Scientist: The target is large ribosomal subunit protein uL22 from Bacteria division TA06: MEARAVSRFVRVSPRKARAVVDLIRGKDVSEALTVLKFLRRRAGKFVEKVVKSAASNAIDIAGKNKLDMDRLYIKEARVDEGARMKRFRPRAYGRASMIRHRTSHITVVVEEKKA

The starting design is a 73-residue minibinder: HRRIVIKVYTESDNPELRREIEEIRERYQRRLDEEGIEEEEELEELHDEAYRELMELEDKYDVDIMVPYAVAN

Computed backbone of the complex, before any changes:
Amino acid sequence: MEARAVSRFVRVSPRKARAVVDLIRGKDVSEALTVLKFLRRRAGKFVEKVVKSAASNAIDIAGKNKLDMDRLYIKEARVDEGARMKRFRPRAYGRASMIRHRTSHITVVVEEKKA
Amino acid sequence: HRRIVIKVYTESDNPELRREIEEIRERYQRRLDEEGIEEEEELEELHDEAYRELMELEDKYDVDIMVPYAVAN
């Protein structure tokens, strides 16, 4: 059983997001979620939601197997650079201005352990 | 036929925001379920459509919204 979750255009820089995904690559899902829950970095909450999304989808589809979260590990965790996001903000004199934010695409793959 | 699940997360507990989010999420989830999307590019486009609607709510309610999608084999 394998499941992939992606969140695109997450409002965190790729460098910061990569630092977080590197902490969890290869860990059991339960262990990864514990690390992310107590991490005091903003990117931690975003990565946590992607991990949860992948794990919950795997468990939902494998329901007949009664797949448990303890049976899943982080096979892949990566960050790709997203396009900068444009935002329009009202300004004095009726003009709007555009602010660009760096974004990340966060991908997590979870897989059932063999042994 | 895979199941693709779209989820929406926000830290706000504003009930009107959550109602608007769920209406959008359900609409896009129904499209995912009905369209039988197999190509990654199509999935990315549908996600980006949903994200653009949810970005309007980010501005309206001044909150962060995150829209992961998941695919299981």

How does it sit?

Colleague: All structures and binding effects here come from computation, not measurement. The binder's second strand pairs with a target strand, its Tyr69, Val71 and Asn73 making backbone hydrogen bonds to target Val6, Arg4 and Glu2. Its first strand lies against a target helix, while acidic residues on its second helix meet target Arg4, Arg8 and Arg11.

Scientist: What about glutamate in place of the binder's Val67, a second-strand residue that only grazes target Val6 and Ser7?

Colleague: That is predicted to be very harmful, and no reliable pose emerges. Valine suits strands, so a charged replacement may unsettle the strand that docks.

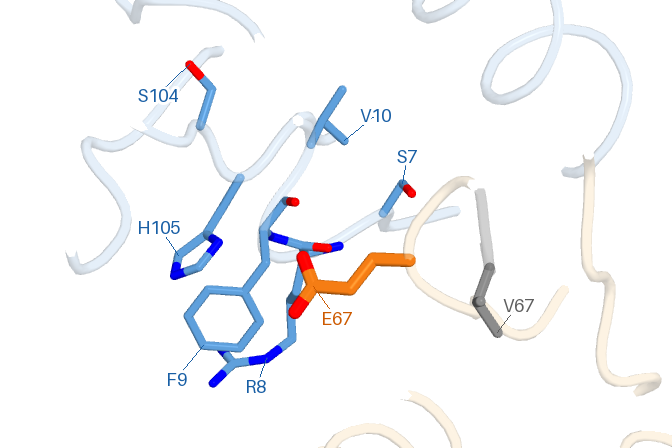
Glutamate in place of Val67, overlaid on the parent's pose near target Ser7 to Val10, with the old side chain gray, the new orange and target residues blue. The close-ups each come from a single predicted structure, whose polar contacts are dashed; the description keeps to bonds found in a majority of the models.

Scientist: And phenylalanine in place of Tyr9, with glutamine in place of Met66? Both old residues rest on target Lys49, and Met66 also on Phe46.

Colleague: This variant strongly outperforms the start in silico and becomes the parent sequence. Binder Phe9 still lies on Lys49. Gln66 keeps methionine's packing and adds hydrogen bonds to target Ser7 and the Phe46 backbone. Those may help, but neither mutation can be credited alone.

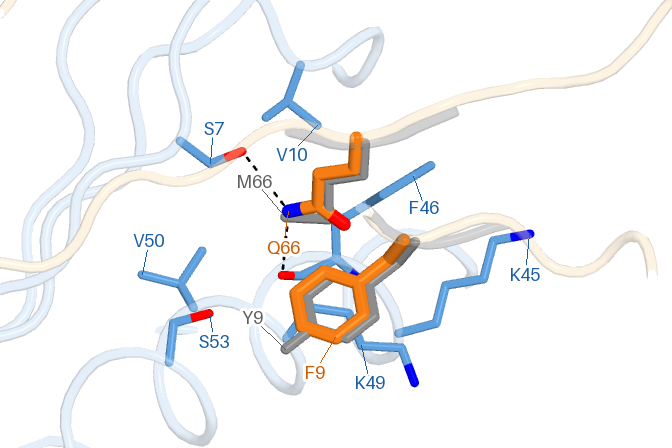
Phenylalanine in place of Tyr9 and glutamine in place of Met66, near target Ser7, Phe46 and Lys49.

Scientist: Binder Asp62 sits in a loop without lasting target contact. What does tyrosine do there?

Colleague: It underperforms in silico. The ring finds no stable partner, and binder Asp64 loses the salt bridge it makes to target Arg11 in the parent sequence. Removing negative charge near an arginine-rich stretch may be the cost.

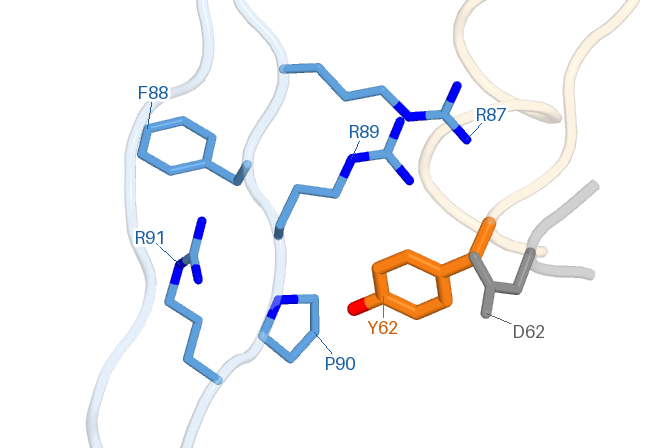
Tyrosine in place of Asp62, near target Arg87 to Arg91.

Scientist: Binder Ala72, on the second strand, nestles against target Ala3, Asn57 and Ile61. What about tyrosine in its place?

Colleague: The prediction is severe harm, with no dependable pose. A ring probably cannot fit where a methyl group sits between the target's strand and helix.

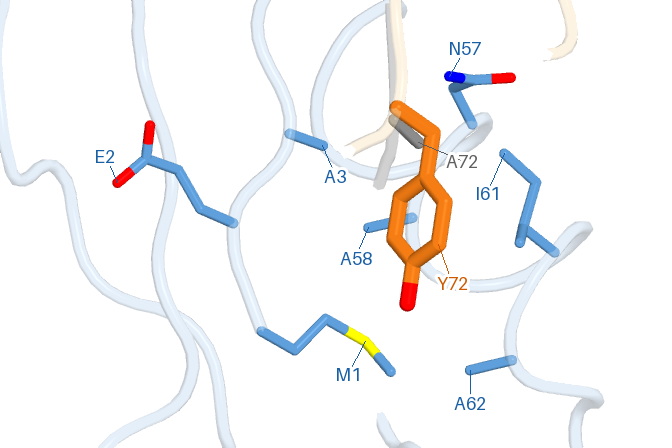
Tyrosine in place of Ala72, near target Ala3, Asn57 and Ile61.

Scientist: And leucine in place of Ala72, facing those same residues?

Colleague: It too underperforms badly in silico, and docking is uncertain. With both aromatic and aliphatic replacements faring poorly, size is the likely problem.

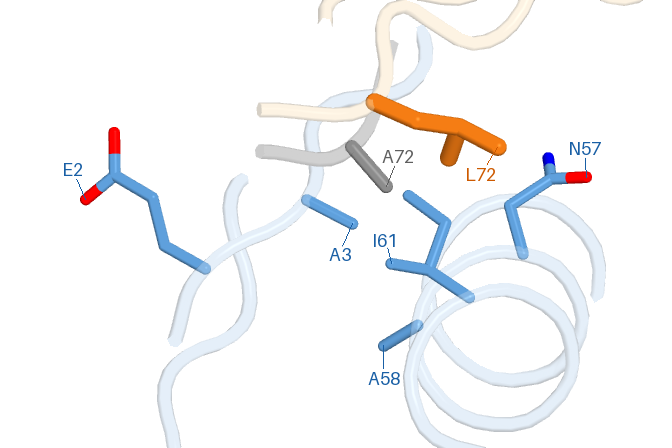
Leucine in place of Ala72, near target Ala3, Asn57 and Ile61.

Scientist: The binder's loop residue Arg2 lies near a like charge, target Arg4. What about aspartate in its place?

Colleague: That is predicted to be harmful. Aspartate removes the like-charge pairing but forms no lasting contact. The contacts leave the decline unexplained.

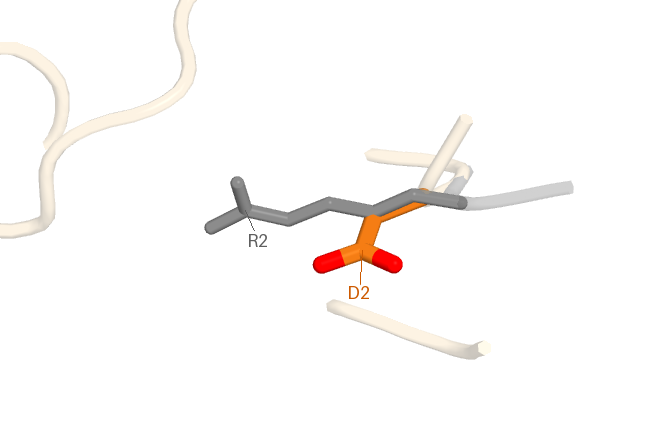
Aspartate in place of Arg2, with no target residue close enough to draw.

Scientist: Take methionine in place of Glu11 and leucine in place of Val71. Glu11, in a loop, forms a salt bridge with target Lys45, and Val71 pairs with the backbone of target Arg4.

Colleague: Together they are predicted to be very harmful, leaving no trustworthy pose. Methionine cannot form that bridge, and leucine favors strands less than valine does. Either could be responsible.

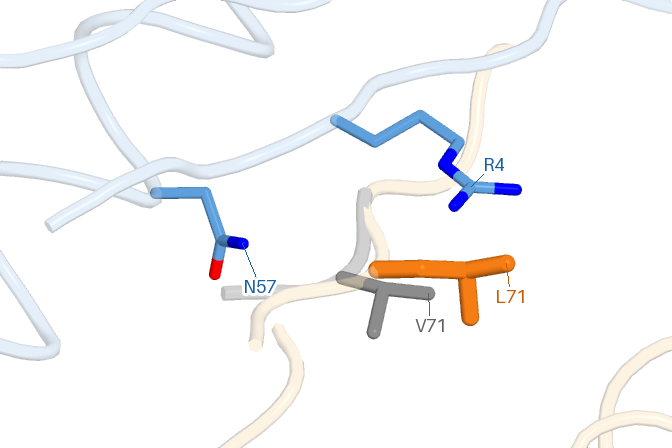
Leucine in place of Val71, near target Arg4 and Asn57.

Scientist: How about alanine in place of Asp62, which has no regular partner, plus arginine in place of Pro68, which sits against target Ser7 and Ser53?

Colleague: The variant falls far below the parent sequence in silico and has no convincing pose. Arginine would bring a long, positive side chain near target Lys49, a plausible problem, though losing the aspartate may also matter.

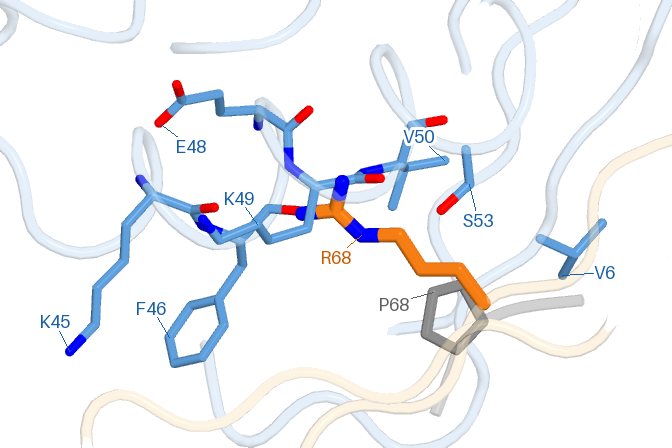
Arginine in place of Pro68, overlaid on the parent's pose near target Lys49, Val50 and Ser53.

Scientist: What about just isoleucine in place of Glu11, the partner of target Lys45?

Colleague: Alone, that is predicted to be very harmful, and the pose becomes unreliable. This suggests the acid matters here, although a branched hydrophobic residue might also disturb the loop.

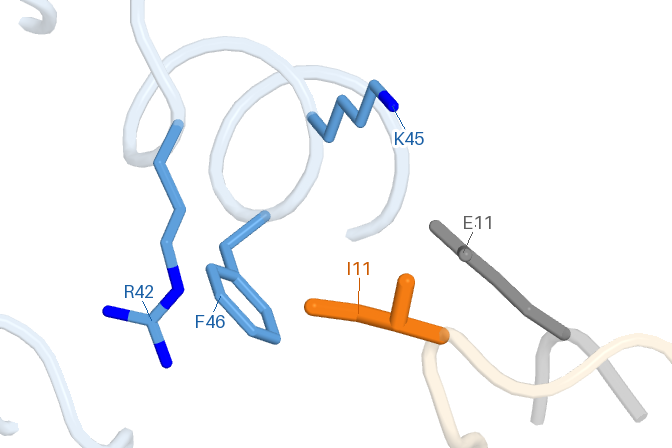
Isoleucine in place of Glu11, near target Arg42, Lys45 and Phe46.

Scientist: And arginine in place of Glu11, opposite that same lysine?

Colleague: It underperforms in silico, though less drastically. The new arginine holds no target contact. Binder Glu44 and Asp64 lose their bridges to target Arg8 and Arg11, and binder Met55 leaves target Met85. All three replacements remove an acid beside a basic patch, which may be their shared weakness.

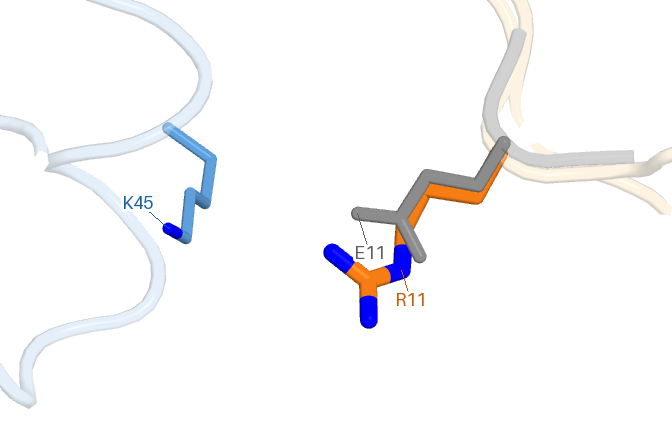
Arginine in place of Glu11, near target Lys45.

Scientist: Consider isoleucine in place of Lys7 with tryptophan in place of Asp62. Lys7, on the first strand, touches target Ser53 and hydrogen-bonds to Ser56, while Asp62 has no firm contact.

Colleague: The pair is predicted to do great harm. Ile7 keeps Ser53 but loses the hydrogen bond. Trp62 lies against target Arg87 through Pro90, yet the pose shifts, binder Glu44 and His47 lose contacts with target Arg8, and the bridge from Asp64 to target Arg11 goes. The new packing may come at the expense of the old, though the mutations' effects cannot be separated.

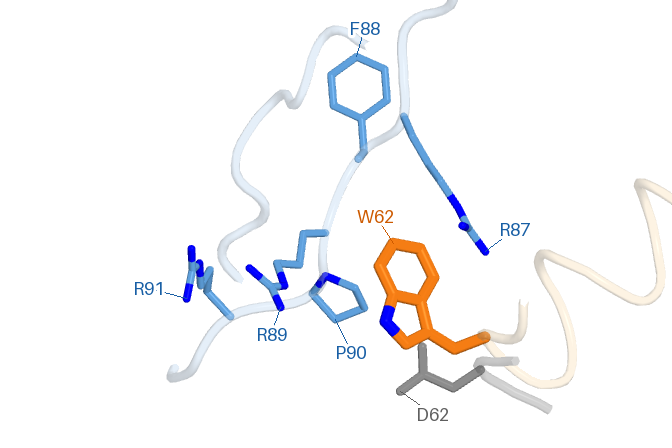
Tryptophan in place of Asp62, near target Arg87 to Arg91.

Scientist: What of phenylalanine in place of Glu44 and serine in place of Asp64? The old residues form salt bridges with target Arg8 and Arg11, respectively.

Colleague: This variant underperforms in silico. Phe44 lies against Arg8 and hydrogen-bonds to it through the backbone, and binder His47 gains a bond to it too, but Ser64 merely brushes target Phe46. Both bridges disappear, and binder Arg3 loses contacts with target Asn57 and Asp60. Neutral contacts seem a poor trade for the charge pairs.

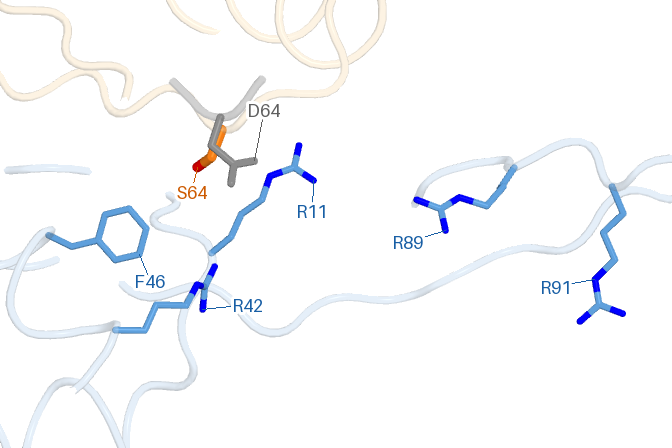
Serine in place of Asp64, near target Arg11, Arg42 and Phe46.

Scientist: And phenylalanine in place of Pro68, beside target Ser7 and Ser53?

Colleague: It is predicted to be harmless but no real gain, so the parent sequence stays. The ring contacts Ser7 and Lys49. Binder Val67 and His47 gain hydrogen bonds to target Ser7 and Arg8, while Asp64 loses target Arg11 and Gln66 loses Lys49. These changes may cancel.

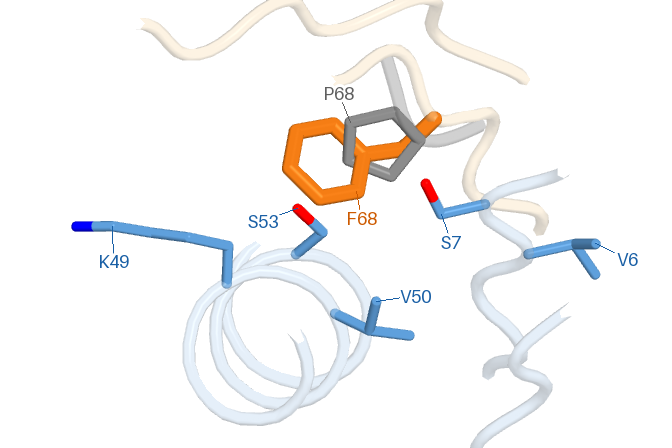
Phenylalanine in place of Pro68, near target Ser7, Lys49 and Ser53.

Scientist: Binder Ile65, in the loop before the second strand, has no persistent target contact. What about glutamate in its place?

Colleague: Serious harm is predicted, with no credible pose. Target contacts don't explain it, but isoleucine may support the binder's own fold.

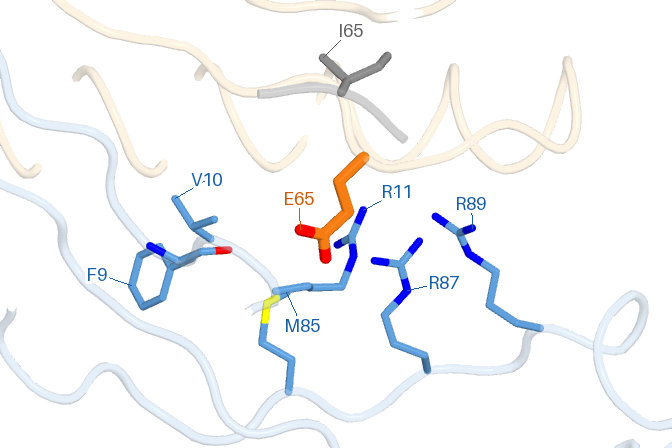
Glutamate in place of Ile65, overlaid on the parent's pose near target Phe9, Arg11 and Met85.

Scientist: On the binder's second helix, Tyr51 leans on target Phe9 and Met85. How does leucine do in its place?

Colleague: It is predicted to be helpful and joins the parent sequence. Leu51 keeps target Phe9 but not Met85, and Asp64 again loses target Arg11, so that bridge looks dispensable. Leucine suits helices and may fit the ring more comfortably, but the contacts show no obvious gain.

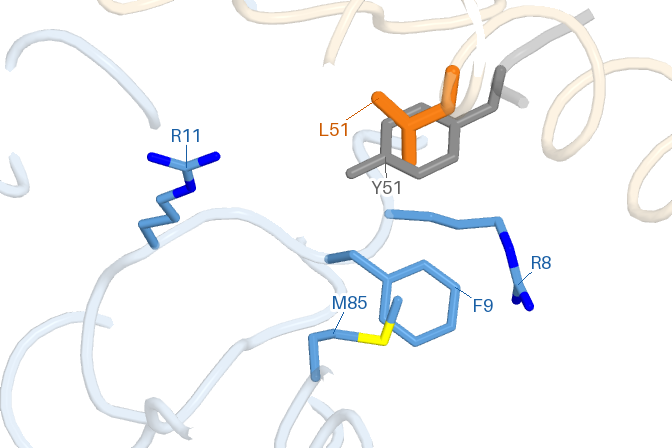
Leucine in place of Tyr51, near target Phe9 and Met85.

Scientist: What about valine in place of Pro68, which touches target Ser7 and Ser53?

Colleague: This outperforms the parent sequence in silico and is carried forward. Val68 sits against target Val50 and Ser53. Binder Val67 gains a backbone hydrogen bond to target Ser7, His47 bonds to the Arg8 backbone, and Asp48 meets target Phe9. Replacing proline probably lets the strand pair further. Phenylalanine allowed those bonds too, so valine's advantage may be its compact fit.

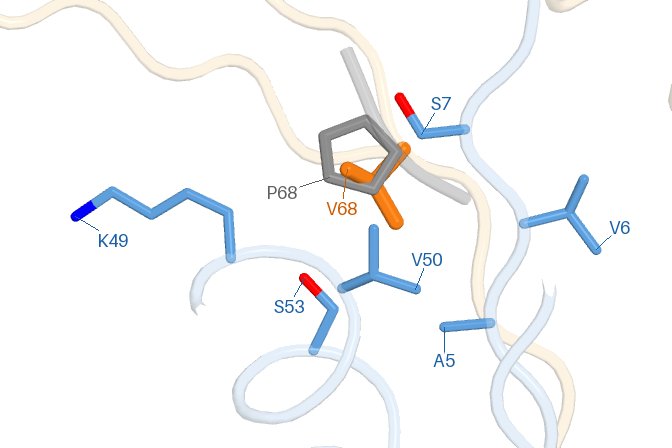
Valine in place of Pro68, near target Ser7, Val50 and Ser53.

Scientist: And leucine in place of Gln66, which hydrogen-bonds to target Ser7 and the Phe46 backbone while touching Phe46 and Lys49?

Colleague: The prediction is harmless, roughly a tie, and glutamine stays. Leu66 contacts target Val10, Phe46 and Lys49 without those hydrogen bonds, and binder Val68 loses Val50. Hydrophobic packing apparently can stand in for the polar contacts.

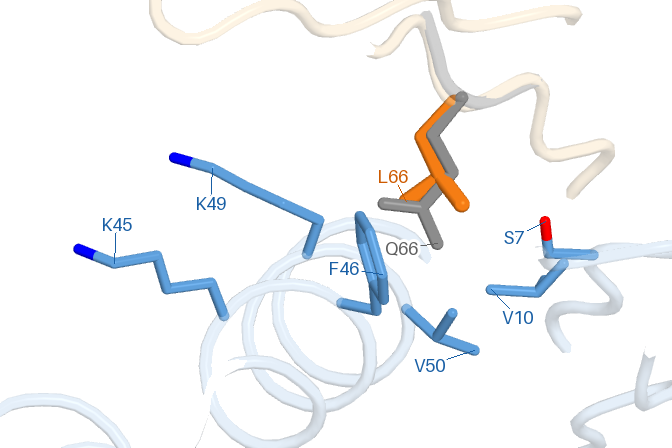
Leucine in place of Gln66, near target Val10, Phe46 and Lys49.

Scientist: Which design comes out best overall?

Colleague: The one carrying Phe9, Leu51, Gln66 and Val68, which far outperforms the start in silico and has a confidently predicted interface: HRRIVIKVFTESDNPELRREIEEIRERYQRRLDEEGIEEEEELEELHDEALRELMELEDKYDVDIQVVYAVAN

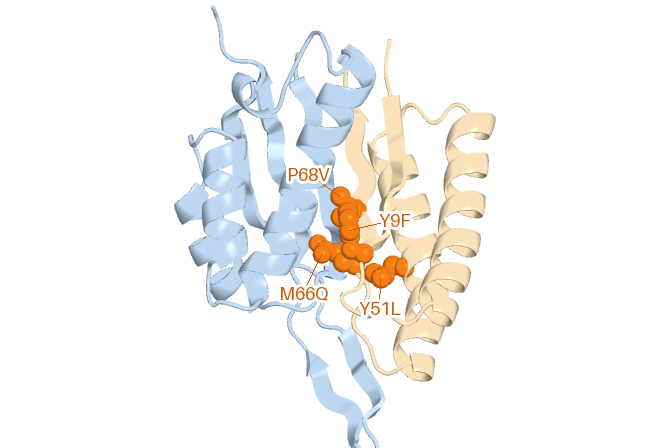
The whole final complex, with the target pale blue, the binder pale orange and side chains that differ from the start as orange spheres.

Scientist: So what does this target want from a binder?

Colleague: The predictions favor a strand, binder residues 67 to 73, that pairs along target Glu2 to Ser7. They favor valine at 67 and 68, and tiny alanine at 72 against target Asn57 and Ile61. Position 66 takes glutamine or leucine against target Phe46 and Lys49, and leucine at 51 suits target Phe9. On the first strand, Arg3, Lys7 and Phe9 hold the target helix, though their individual contributions are unresolved.

They also favor acids facing the target's arginines. Binder Glu40 meets Arg4, Glu44 and Asp48 meet Arg8, Glu58 meets Arg11, Asp59 meets Arg87, and Asp64 now meets Arg42. Glu11 is worth keeping, although its bridge to target Lys45 is absent from the final model.

The things to avoid are bulk at 72, negative charge at 65 or 67, and probably arginine at 68. Binder Arg2, Asp62 and Ile65 are best left alone, since even a residue without a firm target contact can be predicted to matter.